# Nanobody design against a Pseudomonas DUF7668 protein

The surface this nanobody covers is made of two helical stretches and a loop running into a strand, offering a mix of charges, hydrophobic side chains and exposed backbone. It belongs to a DUF7668 domain-containing protein from an unclassified Pseudomonas, and the sequence may be just one domain.

Target: MRVLPHEASKELLSIITLLTNGQYQKIESLTSKGGLTADEMCRAIDDYGQKLTTPTSEELNSSIDAIKINCSNKEAWSIQLPLWTEEEGESDLTLEVTVTLSNGDGIQIQIENIHIL

Starting nanobody: DVQLVESGGGLVQPGGSLRLSCAASGRTISNHLVGWFRQAPGKAREFVVAIYREVPFNDAVSLEGRFTISRDNAKNTVYLQINSLRPEDTAVYYCASAPYFVLDLIGDADEYDYWGQGTLVTVSS

Numbering is sequential along each chain and follows no antibody scheme. All structures and outcomes here come from computer prediction, with nothing measured at the bench. Every change is made in the nanobody and judged against the working design, meaning the best so far.

## 1. P99Y

P99, in CDR3, only grazes target E11, G104, G106 and I107. Tyrosine here is disfavored by the calculation. No reliable pose emerges, but one plausible reading is that a large ring cannot fit so close to the target loop.

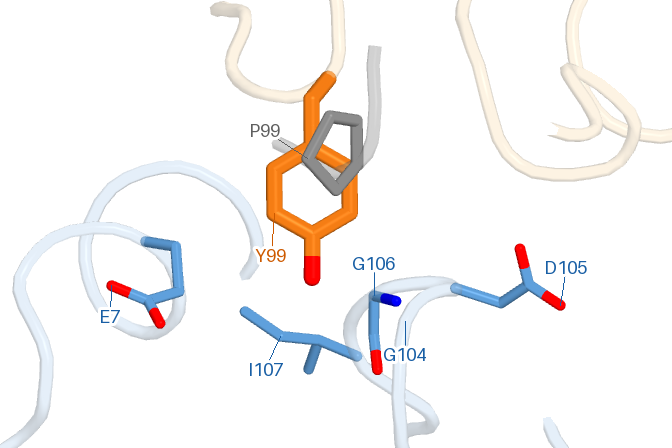
P99Y near target E7, G104, D105, G106 and I107, with the old side chain gray, the new one orange and target residues blue. These views use one predicted model apiece and draw its polar contacts as dashes; only those that persist from model to model count as bonds in the text.

## 2. P99I

The same lightly touching proline now becomes isoleucine, which is smaller than tyrosine and branched. This is computed to be unfavorable. The model again cannot place the binder with confidence, suggesting that even a medium-sized hydrophobic group crowds the site.

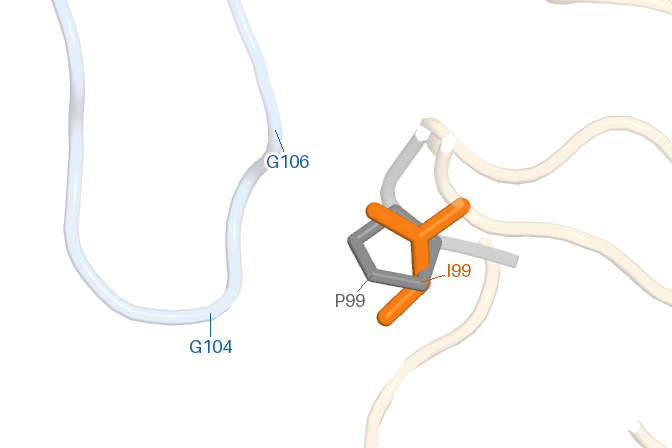
P99I beside target G104 and G106.

## 3. R27T

In CDR1, R27 hydrogen bonds to the backbone of target N103 and lies against G104. The calculation disfavors threonine. The pose is uncertain, though such a short side chain probably cannot reach the loop as arginine does.

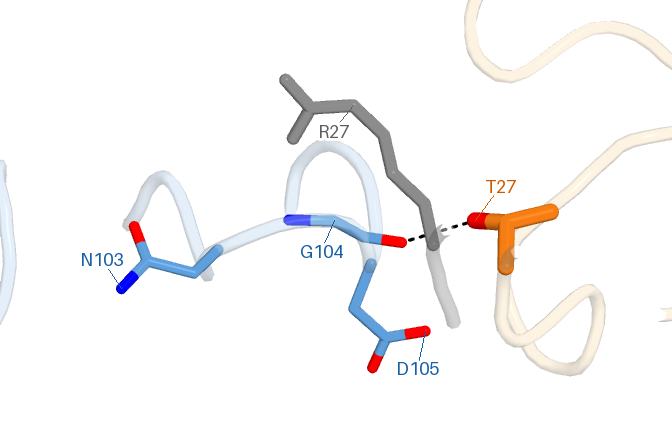
R27T with target N103, G104 and D105.

## 4. Y52R

Y52, in CDR2, hydrogen bonds to target E11 and the I107 backbone while resting on L30. Arginine is favored by the calculation, and Y52R enters the working design.

R52 keeps the L30 and I107 contacts and forms a salt bridge with E11. The likely advantage is a positive tip facing an acid, on a stem long enough to still cover the leucine. Elsewhere, binder N31 gains contact with target G106, binder F101 with target S14, and binder L103 with target T17.

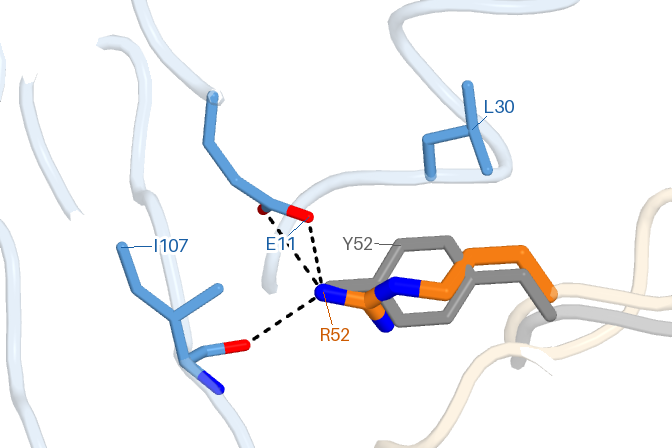
Y52R among target E11, L30 and I107.

## 5. P99G

Binder P99, now brushing target G104, G106 and I107, becomes glycine. The change is computed to be favorable and is carried forward with Y52R.

G99 makes a backbone-to-backbone hydrogen bond with target I107, although binder R27 loses its bond to target N103 and a salt bridge with D105. Unlike proline, glycine has a backbone NH to donate. So do tyrosine and isoleucine, so the advantage probably also depends on having no side chain in the way.

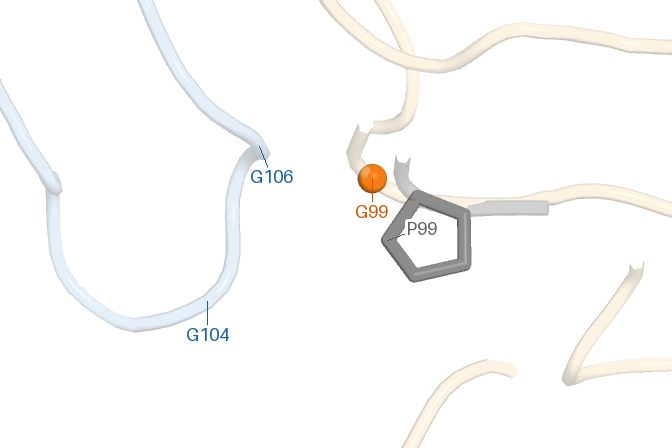
P99G beside target G104 and G106.

## 6. R27S and V55S

R27 currently rests on target G104, while V55 in CDR2 sits against target K26, S29 and L30. Making both serine is strongly disfavored by the calculation. No dependable pose results. Shortening the arginine may hurt as it did before, and losing valine's hydrophobic cover may add to it, but their shares cannot be separated.

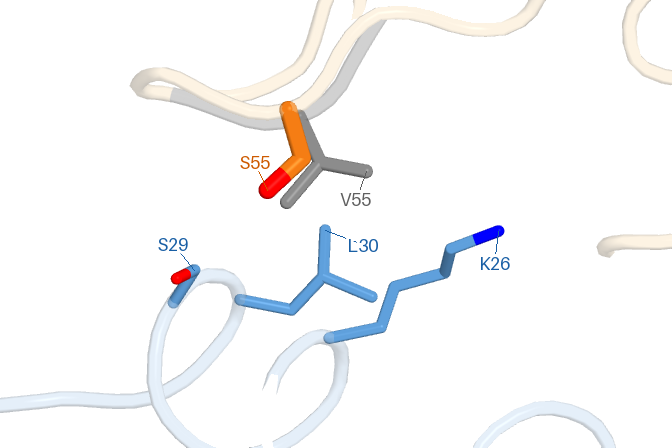
V55S, overlaid on the earlier design's pose, with target K26, S29 and L30.

## 7. T28V and F101Y

T28, in CDR1, hydrogen bonds to target D105. F101, in CDR3, packs against target E11 and S14 and bonds to E11 through its backbone. The pair of changes is computed to be very unfavorable, and the binder's placement is unresolved. Valine lacks the hydroxyl that bonds to D105, while tyrosine adds one where space may be tight. Either could be responsible.

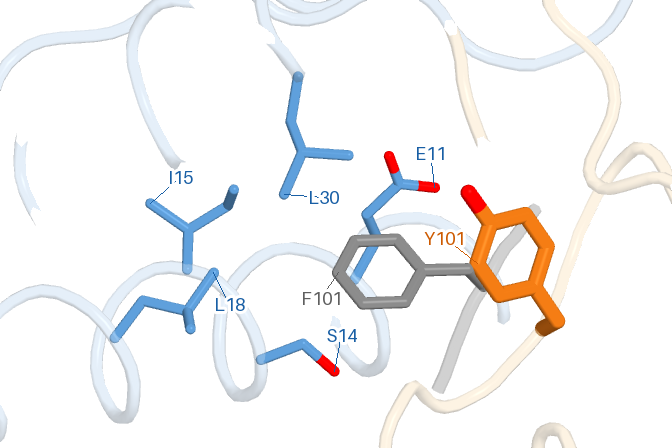
F101Y, overlaid on the earlier design's pose, with target E11, S14, I15, L18 and L30.

## 8. E54Y

E54, in CDR2, has only a glancing contact with target S29. The calculation heavily disfavors tyrosine here. There is no trustworthy pose, and the old contact does not explain so large an effect. Added bulk or lost charge might disturb the loop.

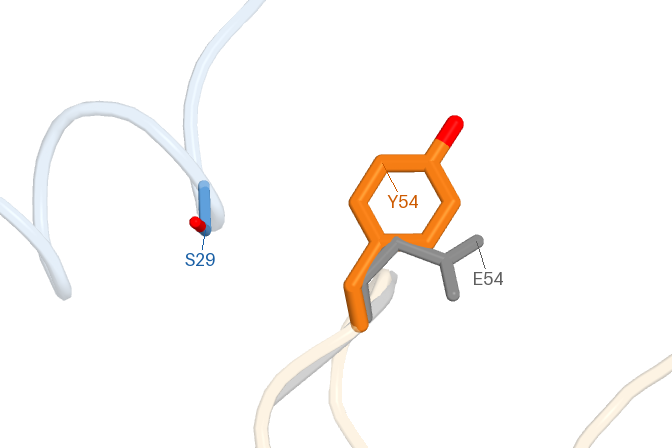
E54Y, overlaid on the earlier design's pose, near target S29.

## 9. V102A

V102, in CDR3, leans on target K10. Alanine is computed to be about neutral, so the working design keeps valine. A102 still touches K10, and binder E111 gains a salt bridge to that lysine. Valine's extra methyl groups appear dispensable, or the new charge pair offsets their loss.

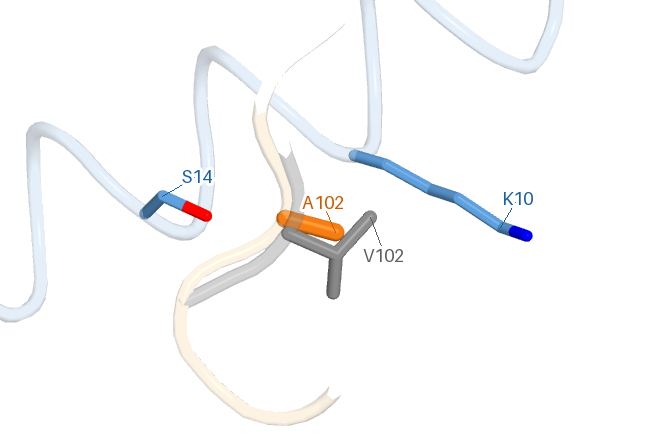
V102A with target K10 and S14.

## 10. G99H

Binder G99, whose backbone pairs with that of target I107, becomes histidine. This is strongly disfavored by the calculation. H99 retains the backbone bond, so that contact does not account for the drop. Together with the tyrosine and isoleucine results, it points to a position with little room for a side chain.

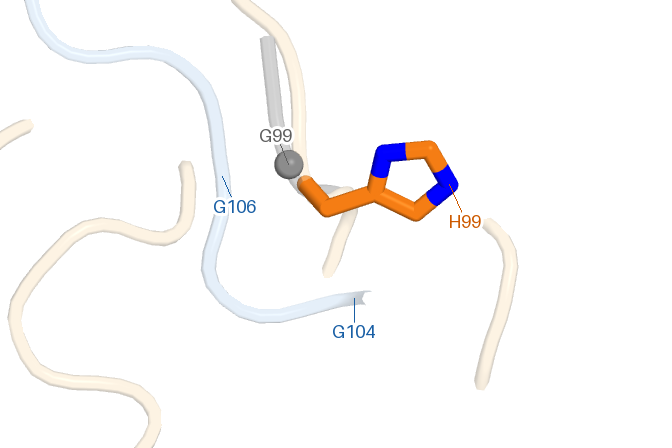
G99H beside target G104 and G106.

## 11. L103T

L103, in CDR3, lies across target S14, T17 and L18, with a backbone hydrogen bond to S14. Threonine is computed to be highly unfavorable. The model finds no convincing arrangement, presumably because a shorter, more polar residue covers this patch of helix poorly.

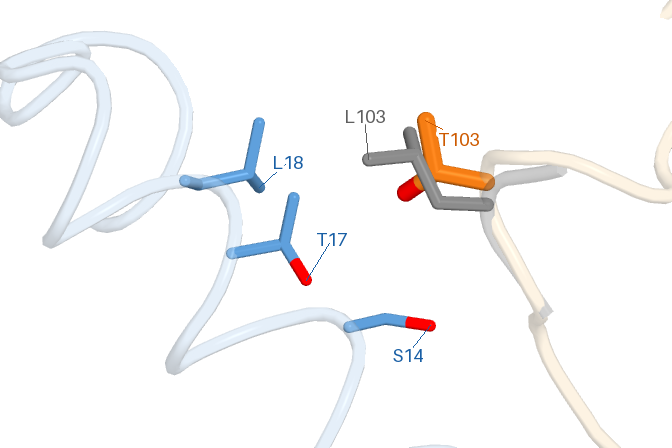
L103T against target S14, T17 and L18.

## 12. Y100F

Y100, in CDR3, packs against target E7 and I107, and phenylalanine removes only its hydroxyl. The change is disfavored by the calculation. F100 keeps both contacts and also reaches target L101, so the contacts offer no clear explanation. The hydroxyl may simply suit the polar surroundings near E7.

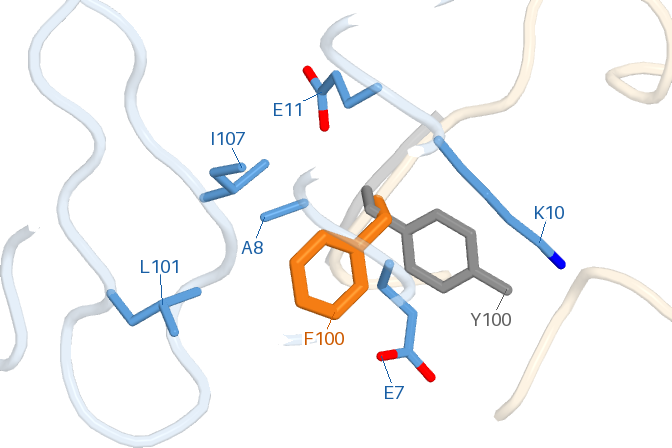
Y100F among target E7, A8, K10, E11, L101 and I107.

## 13. F101V

Binder F101, which rests on target E11 and S14 and makes a backbone bond to E11, now becomes valine. The calculation disfavors this by a wide margin. With no reliable pose, the reason is a guess: valine may be too short, or its branching next to the backbone may distort the loop.

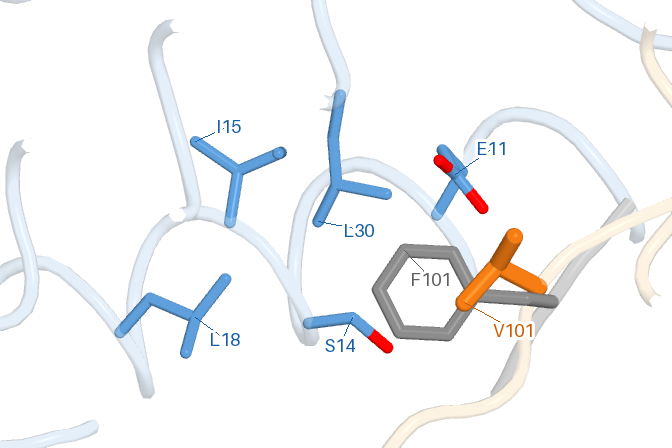
F101V with target E11, S14, I15, L18 and L30.

## 14. T28N and F57M

Binder T28 hydrogen bonds to target D105, and F57 in CDR2 packs against target L30. Changing them to asparagine and methionine is computed to be very unfavorable. N28 now only skims D105, and M57 hardly reaches L30. Both a polar and a hydrophobic contact fade, so neither change can be singled out.

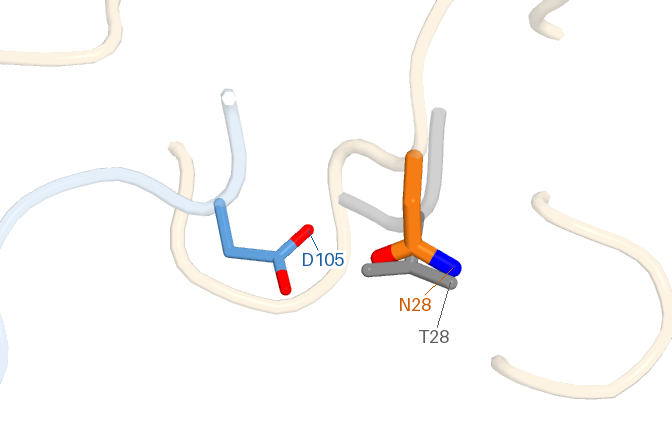
T28N beside target D105.

## 15. F101L and V102A

These changes replace the binder phenylalanine on target E11 and S14 and the neighboring valine on target K10. The pair is favored by the calculation, and both join the working design.

Binder L101 packs on target S14, and its backbone now bonds to both E11 and S14. A102 stays on K10, which again forms a salt bridge with binder E111. Binder R27 regains its bond to the target N103 backbone, while binder R53 loses one to the target L30 backbone.

Since V102A alone was neutral, leucine is the likelier source of the gain, though it may need the alanine beside it. Longer than valine and less bulky than phenylalanine, it may let the loop settle against the helix.

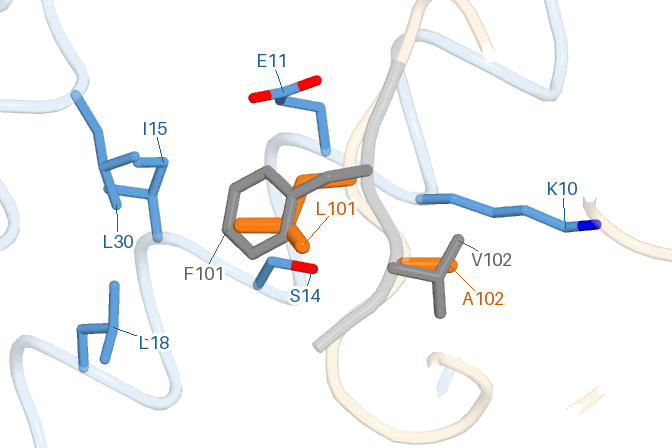
F101L and V102A with target K10, E11, S14, I15, L18 and L30.

## 16. L101W and L103Y

Binder L101 sits on target S14 and bonds to E11 and S14, while binder L103 covers target S14, T17 and L18. Tryptophan and tyrosine together are computed to be strongly unfavorable. The pose cannot be trusted. Large rings may overfill the space along the helix, though neither change is tested alone.

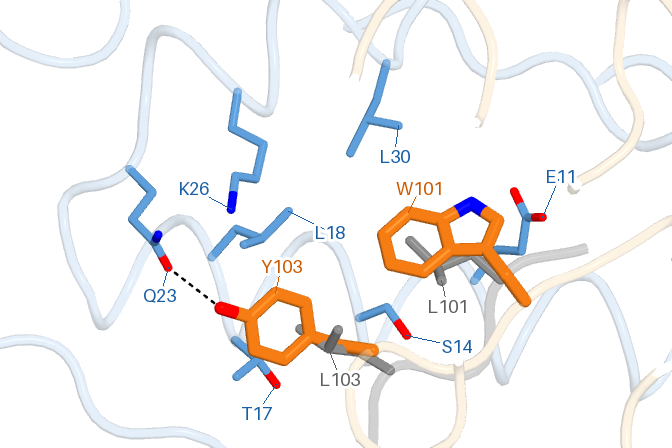
L101W and L103Y with target E11, S14, T17, L18, Q23, K26 and L30.

## The resulting nanobody

The best design overall is design 15, carrying Y52R, P99G, F101L and V102A. The calculation strongly favors it over the start and predicts its interface with confidence.

Final sequence: DVQLVESGGGLVQPGGSLRLSCAASGRTISNHLVGWFRQAPGKAREFVVAIRREVPFNDAVSLEGRFTISRDNAKNTVYLQINSLRPEDTAVYYCASAGYLALDLIGDADEYDYWGQGTLVTVSS

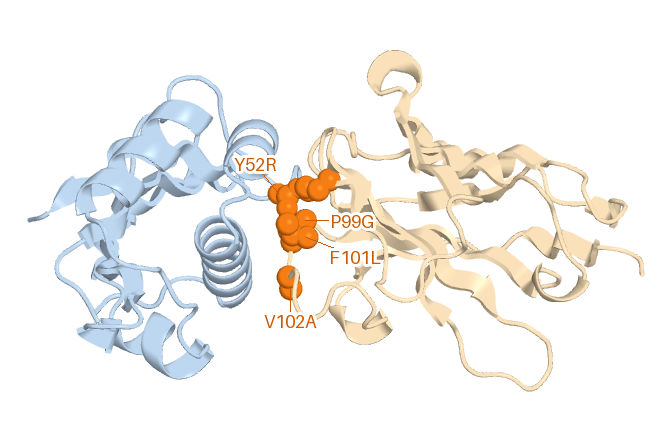
The final complex, with the target pale blue, the binder pale orange and side chains that differ from the start as orange spheres.

## What this target wants

At the target's loop and I107, the predictions favor close backbone contact. That means glycine at binder position 99, avoiding tyrosine, isoleucine and histidine, and a long arginine at 27 to reach target N103 and D105. Binder N31 and H32 add hydrogen bonds to the target backbone here.

Target E11 is best matched by arginine at binder position 52, which also lies on target L30 along with binder R53, V55 and F57. Keeping V55, F57 and T28 is prudent, although they are only changed in pairs. Tyrosine at binder 54 is disfavored despite that position's slight contact.

Along the target helix from E7 to L18, the predictions favor tyrosine at binder 100 and leucines at 101 and 103. Alanine is enough at 102, with binder E111 pairing with target K10. Avoid short, branched replacements for the leucines, and avoid enlarging both into aromatics. The modelled preference is for medium-sized hydrophobic side chains that leave the CDR3 backbone free to hydrogen bond with the target.